# A helical minibinder against an Arthrobacter protein

The starting design is an 80-residue helical minibinder set against a type 1 glutamine amidotransferase-like domain-containing protein from Arthrobacter.

Starting design: MVEEAKRRLDRIRNAKNEKEVERAARDFFRFLRKVRDREIARAIGNELMDALAKKLSPKELMRAFRKELSEFFKRIFGIF

Target, possibly one domain of the full protein: MTGTIYLGGGGSEDEEANLWTEAFRPGSHITVWPFAHRALADRQSAGRWISCALERFDPSHIDIWTSPESRVHSDLGAMDIIAIPGGNTFDLLDTLKSSGLLLALRAFLNRGGHVYGGSAGAILMGHDIDIALKADPNDVGLQDTTGMGLLGEADVLPHYTEELLDIARAHHAKSGRSVLCLPEPSGVVVKGGIIRNVGPEPVNIITSTATTTYEMGATWPIGLH

Computed backbone of the complex, before any changes:
Amino acid sequence: MTGTIYLGGGGSEDEEANLWTEAFRPGSHITVWPFAHRALADRQSAGRWISCALERFDPSHIDIWTSPESRVHSDLGAMDIIAIPGGNTFDLLDTLKSSGLLLALRAFLNRGGHVYGGSAGAILMGHDIDIALKADPNDVGLQDTTGMGLLGEADVLPHYTEELLDIARAHHAKSGRSVLCLPEPSGVVVKGGIIRNVGPEPVNIITSTATTTYEMGATWPIGLH
Amino acid sequence: MVEEAKRRLDRIRNAKNEKEVERAARDFFRFLRKVRDREIARAIGNELMDALAKKLSPKELMRAFRKELSEFFKRIFGIF
Repeated sequence: MTGTIYLGGGGSEDEEANLWTEAFRPGSHITVWPFAHRALADRQSAGRWISCALERFDPSHIDIWTSPESRVHSDLGAMDIIAIPGGNTFDLLDTLKSSGLLLALRAFLNRGGHVYGGSAGAILMGHDIDIALKADPNDVGLQDTTGMGLLGEADVLPHYTEELLDIARAHHAKSGRSVLCLPEPSGVVVKGGIIRNVGPEPVNIITSTATTTYEMGATWPIGLH
Repeated sequence: MVEEAKRRLDRIRNAKNEKEVERAARDFFRFLRKVRDREIARAIGNELMDALAKKLSPKELMRAFRKELSEFFKRIFGIF
């Protein structure tokens, strides 16, 4: 992956401000993918809200995509960053797979593109989204829950609080995959095989037997855990 | 519930200036907080967002309703 991903803990625009400031630079062409919602009206509302929240970063252009089935790989050519807000993670992955946009997203990152994912959008970037069953129902009945796999064998757990520790440990025990746990006021940047916590809160890597804590500013390589 | 939401949407749509839009929208947000069914609240909130987007620029929306919208989209809509 030549590109960069920005993974938010699922906080508000204020709680993720450190991450957003790094991801959304002045003059950027931003495209919003509100595909964690299935209904057109929900996609439109989600897209409009995120677009309003992004205006303070002085983008050159903000697009909202509500109709993924009509899109092709070349439509991504003008974009600097794709923003994938939260919702239902199974709806998100199912939509991206059925529209061909999951493959387009991989190609975009391989060409040096940038992708922000918050909550469901962050879970998507892990090895598997099955960890999302803790919060999101798989109502669409998605069978293959393999994610983007951009963190090696790790999965992502946003909205992290200490009450979720045992869930994260059990997830590793069952799956063999470590869990990158992101509190709402946190985010990480992944570039060149290196993960960096932009803070303000620390993030945890959790296995069945261990917790490793990374403070604001800390870096570690993909696959270390 | 539908009739009460329609009346409040009409107040926003018929507002003649930004202050009237803001007053009507704040009343709508208070009403929306009383709606317990999340799917109904989401549907009503979609109508509110559409009505506000037709009356206010993105900058005006953020200036007037940043906290209300952020709360709605985080908690009721599930966007973060």

The binder's third and fourth helices lie against a target helix bearing Asp42, Ser45, Arg48 and Trp49. Binder Met62, Leu69 and Phe73 gather around the tryptophan, while binder Arg66 and Lys74 form salt bridges with an acidic patch that includes target Glu13, Asp14 and Glu15. The binder's tail rests among glycine-rich target loops.

However plausible they seem, all structures and binding effects here are computed, not measured. Each trial mutates the template, meaning the best design so far.

## 1. Arg42Thr

What does Arg42Thr do in the binder's third helix?

Predicted affinity decreases sharply. The arginine lies against target Asp42 and forms a salt bridge with it, which a short, neutral threonine cannot do. That loss may contribute, but the mutant cannot be placed reliably on the target, so its contacts are unknown.

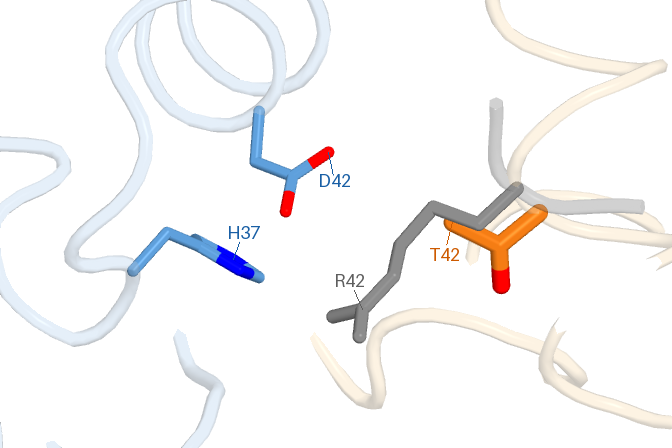
Arg42Thr beside target His37 and Asp42, with the old side chain gray, the new one orange and target residues blue. The close-ups each come from a single predicted structure, whose polar contacts are dashed; a bond that most other predictions lack is treated as absent in the text.

## 2. Ser70Glu

How does Ser70Glu, in the fourth helix, fare?

The mutant is expected to be a weaker binder. The serine hydrogen-bonds to target Glu13 and touches target Trp49, whereas glutamate puts a negative charge beside Glu13. Salt bridges from binder Arg66 to target Glu13 and from binder Lys74 to target Glu15 also disappear, suggesting that repulsion unsettles this patch.

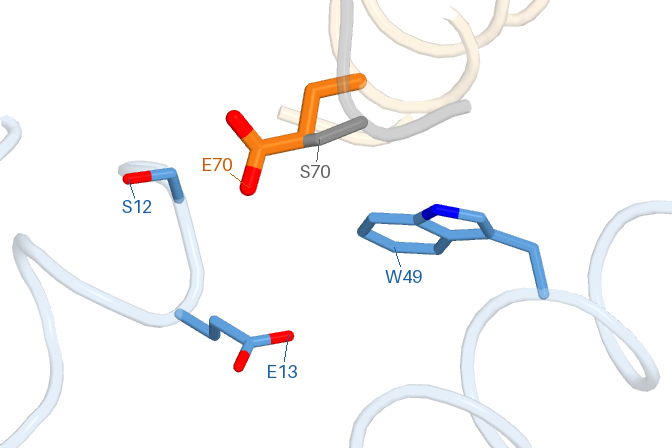
Ser70Glu with target Ser12, Glu13 and Trp49.

## 3. Met49Phe

What follows from Met49Phe in the third helix?

Predicted affinity increases greatly, and this design becomes the template. Where methionine rests only on target Arg48, phenylalanine spans target Ser45, Arg48 and Trp49. Its broad, rigid ring probably covers this face of the target helix more fully than a flexible chain can.

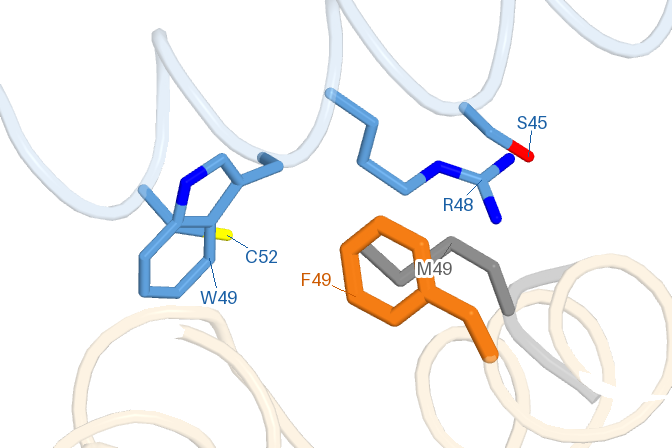
Met49Phe with target Ser45, Arg48, Trp49 and Cys52.

## 4. Phe73Pro + Phe77Tyr

How does the fourth helix take Phe73Pro + Phe77Tyr?

The pair is predicted to be very harmful. Proline keeps the contact with target Trp49 but loses target Ser45. Tyrosine stays on target His37 and Ser45 and reaches Trp49, yet leaves target Asp42 and Ala46. Proline may distort the helix, and the added hydroxyl may fit poorly, but their effects cannot be separated.

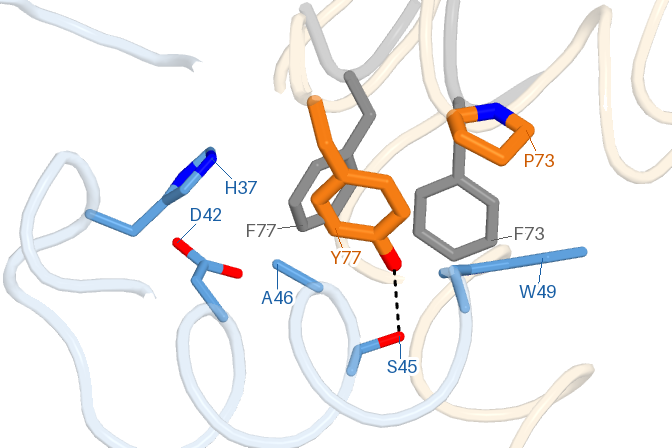
Phe73Pro + Phe77Tyr with target His37, Asp42, Ser45, Ala46 and Trp49.

## 5. Met62Gln

What happens with Met62Gln, earlier in the same helix?

Predicted affinity decreases. Methionine nestles against target Trp49, Cys52 and Ala53, while glutamine keeps only Cys52, hydrogen-bonding to its backbone. The side chains are similar in length, so the likely lesson is that a polar bond does not repay the lost nonpolar packing here.

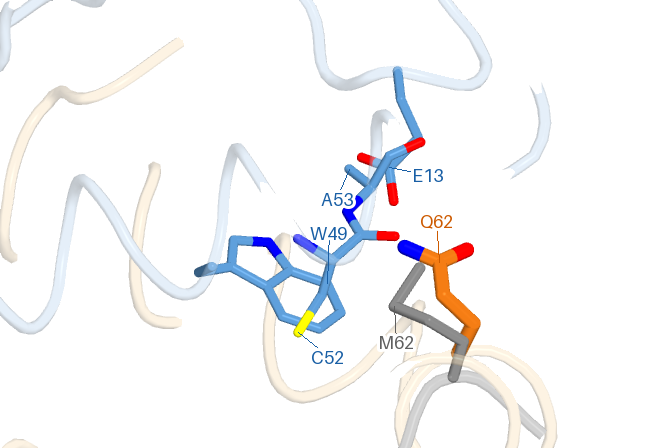
Met62Gln with target Glu13, Trp49, Cys52 and Ala53.

## 6. Ser70Thr + Phe77Tyr

What comes of Ser70Thr + Phe77Tyr, both in the fourth helix?

This design is expected to be a much weaker binder. Threonine only grazes the target and lacks serine's hydrogen bond to target Glu13. Tyrosine gains a hydrogen bond to target Asp42 but gives up target Ser45 and Ala46. Both designs with binder Tyr77 fare badly, which casts suspicion on it, though neither tests it alone.

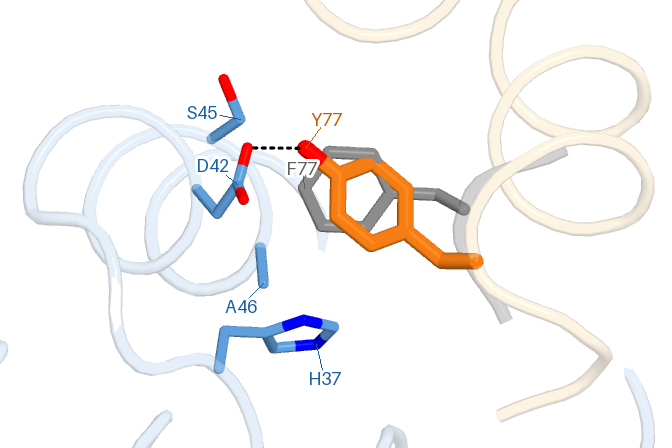
Phe77Tyr with target His37, Asp42, Ser45 and Ala46.

## 7. Ser70Gln

Does Ser70Gln change the picture?

It is predicted to be harmless but no real help, so the template keeps serine. Glutamine preserves the hydrogen bond to target Glu13 and the contact with target Trp49, and adds target Ser12, although binder Lys74 loses its salt bridge to target Glu15. Since glutamine is about as large as glutamate, charge seems the likelier problem in trial 2.

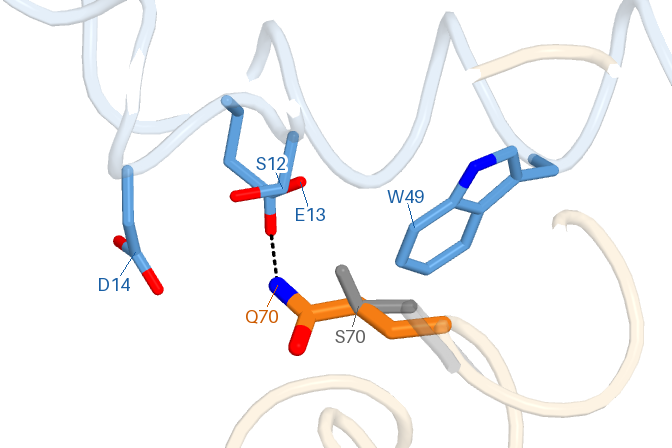
Ser70Gln with target Ser12, Glu13, Asp14 and Trp49.

## 8. Leu61Arg

What is the effect of Leu61Arg in the fourth helix?

There is a large decrease in predicted affinity. Either side chain merely brushes target Cys52, but with arginine present, binder Phe49 loses its hold on target Ser45, Arg48 and Trp49. The leucine may support the helix packing that positions this ring, a job poorly suited to a charged residue.

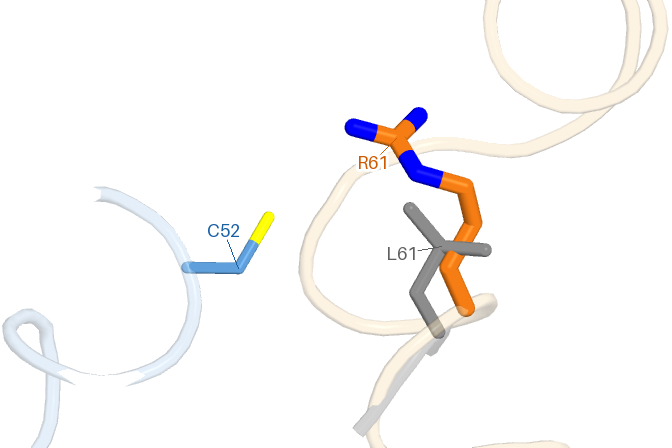
Leu61Arg with target Cys52.

## 9. Asn46Arg + Arg66Tyr

Where does Asn46Arg + Arg66Tyr, spanning the third and fourth helices, lead?

Predicted affinity is about unchanged, and the pair is not kept. Binder position 46 trades hydrogen bonds to target Asp42 and Ser45 for packing and a salt bridge to Asp42. Binder position 66 does the reverse, exchanging salt bridges to target Glu13 and Asp14 for hydrogen bonds and packing that extends to target Trp49. The mutations may each be neutral, or they may cancel.

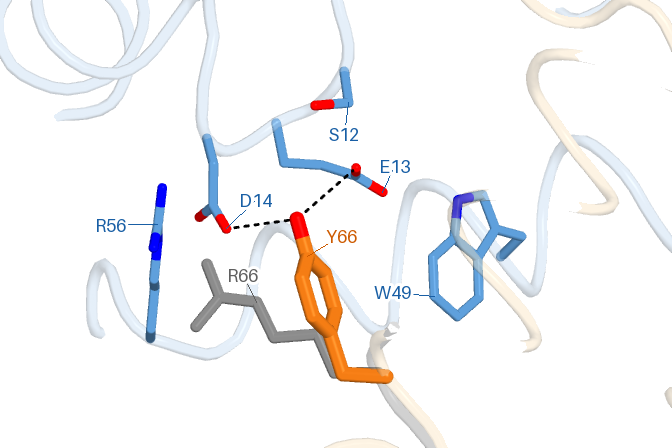
Arg66Tyr with target Ser12, Glu13, Asp14, Trp49 and Arg56.

## 10. Lys59Arg + Phe80Gly

How does the design respond to Lys59Arg + Phe80Gly, in the fourth helix and at the tail's tip?

The pair is predicted to be helpful, and both mutations join the template. The lysine has no lasting target contact, and arginine only skims target Asp58. The phenylalanine lies against target Gly11, Ser12 and His159, which glycine hardly reaches. Elsewhere, binder Arg42 regains packing against target Asp42, and the backbone of binder Phe77 hydrogen-bonds to target His37. A smaller tail might let its neighbors settle, but the contacts do not clearly explain the gain, and neither mutation can be credited alone.

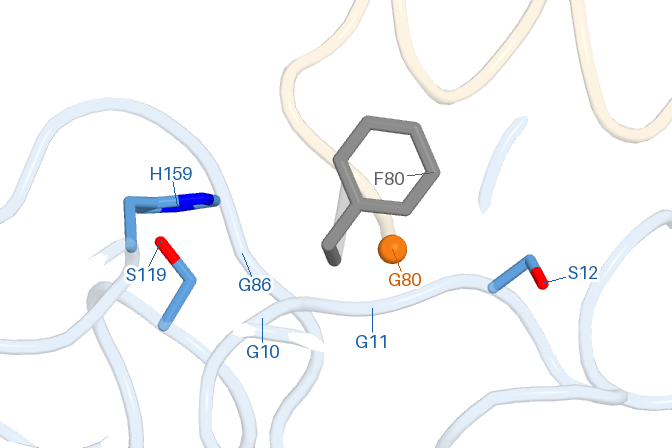
Phe80Gly with target Gly10, Gly11, Ser12, Gly86, Ser119 and His159.

## 11. Asp50Phe

What does Asp50Phe bring to the third helix?

The mutant is expected to bind about as well as the template, which stays as it is. Aspartate's salt bridge to target Arg48 gives way to ring packing against target Gln44 and Ser45, and binder Ala53 loses touch with Arg48. The new packing plausibly offsets those losses.

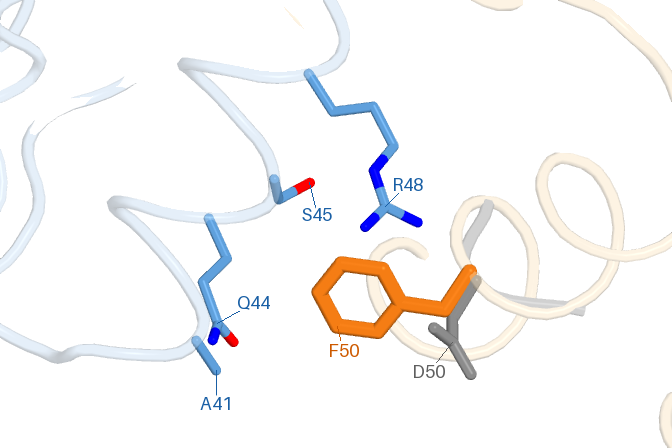
Asp50Phe with target Ala41, Gln44, Ser45 and Arg48.

## 12. Asp50Phe + Ala53Val

What if the same helix carries Asp50Phe + Ala53Val?

Predicted affinity again holds roughly steady, and neither mutation is adopted. Phenylalanine makes the same exchange as before, while valine touches target Arg48 as the template's alanine does. Keeping that contact appears to matter little in this setting.

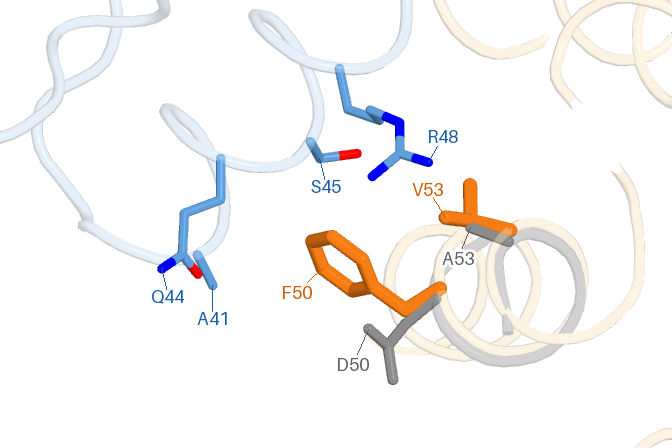
Asp50Phe + Ala53Val with target Ala41, Gln44, Ser45 and Arg48.

## 13. Phe49Met + Phe77Val

How does Phe49Met + Phe77Val turn out?

The combination is predicted to be severely harmful. In the template, binder Phe49 covers target Ser45, Arg48 and Trp49, and binder Phe77 covers target His37, Asp42, Ser45 and Ala46. The mutant has no dependable modelled position to compare. Reversing the gain of trial 3 probably accounts for some of the drop, leaving the smaller valine's share unknown.

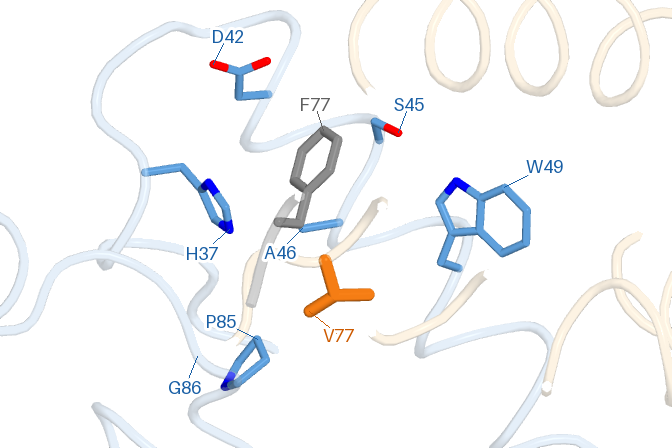
Phe77Val with target His37, Asp42, Ser45, Ala46, Trp49, Pro85 and Gly86.

## 14. Arg42Val + Phe49Tyr

What results from Arg42Val + Phe49Tyr in the third helix?

A far weaker binder is expected. Valine touches target Ala41 instead of Asp42, and tyrosine keeps target Arg48 but shifts from target Ser45 and Trp49 to Cys52. Binder Met62 also loses target Trp49, although binder Arg38 picks up a salt bridge to target Asp42. Losing the arginine echoes trial 1, but the tyrosine's hydroxyl could contribute too.

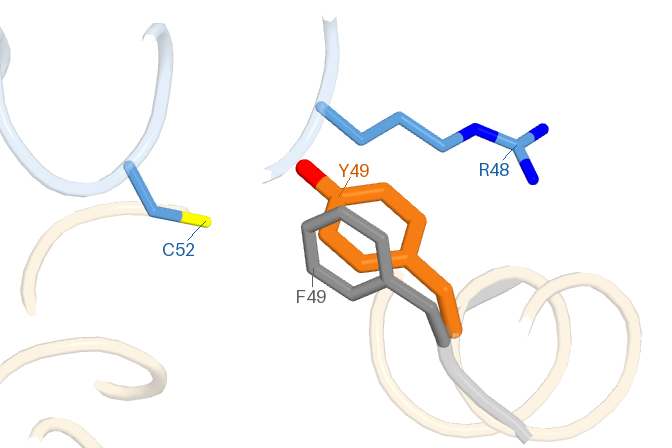
Phe49Tyr with target Arg48 and Cys52, the old binder overlaid on the new pose.

## 15. Asn14Arg + Phe31Ala

What about Asn14Arg + Phe31Ala, in the first and second helices?

These mutations are predicted to be harmless together, with no gain to carry forward. Neither position makes a persistent contact with the target before or after, which probably explains why such large chemical changes have so little effect.

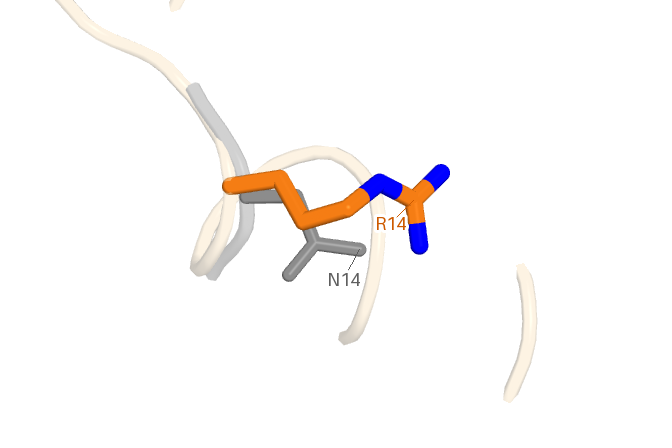
Asn14Arg, with no target residue near enough to be drawn.

## The resulting design and what the target favors

The best design comes from trial 10 and carries Met49Phe + Lys59Arg + Phe80Gly. It is expected to be a much stronger binder than the starting design, and its interface is modelled with confidence.

Final design: MVEEAKRRLDRIRNAKNEKEVERAARDFFRFLRKVRDREIARAIGNELFDALAKKLSPRELMRAFRKELSEFFKRIFGIG

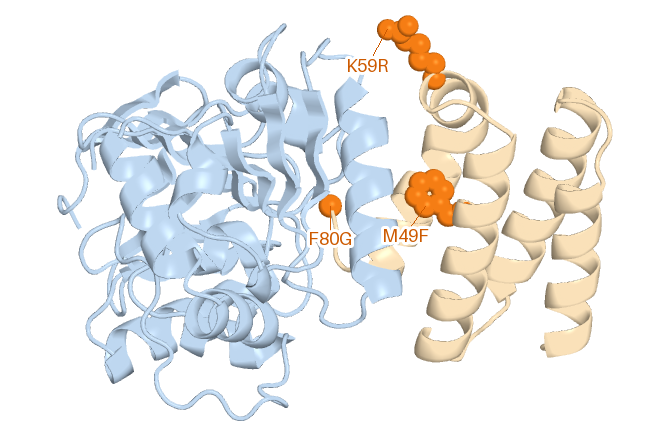
The whole final complex, with the target pale blue, the binder pale orange and side chains that differ from the start as orange spheres.

The predictions favor nonpolar cover for the target helix around Ser45 and Trp49. Phenylalanine at binder position 49 has the clearest support, along with methionine at 62 and leucine at 61, which seems to act indirectly. Binder Leu69, Phe73, Phe77 and Ile79 extend this surface, although the two rings are changed only in paired mutations and the other two residues are untested.

Around that core, the predictions favor arginine at binder position 42 beside target Asp42, and a neutral hydrogen-bonding residue, serine or glutamine, at binder position 70 beside target Glu13. Binder Asn46, Asp50 and Arg66 add polar contacts but tolerate the replacements tried, and the tail needs no ring at its tip, at least alongside binder Arg59.

On the binder, the changes predicted to be worth avoiding are a negative charge at 70, arginine at 61, a polar replacement at 62 and a short side chain at 42. With less certainty, the same goes for proline at 73, tyrosine at 49, and tyrosine or valine at 77.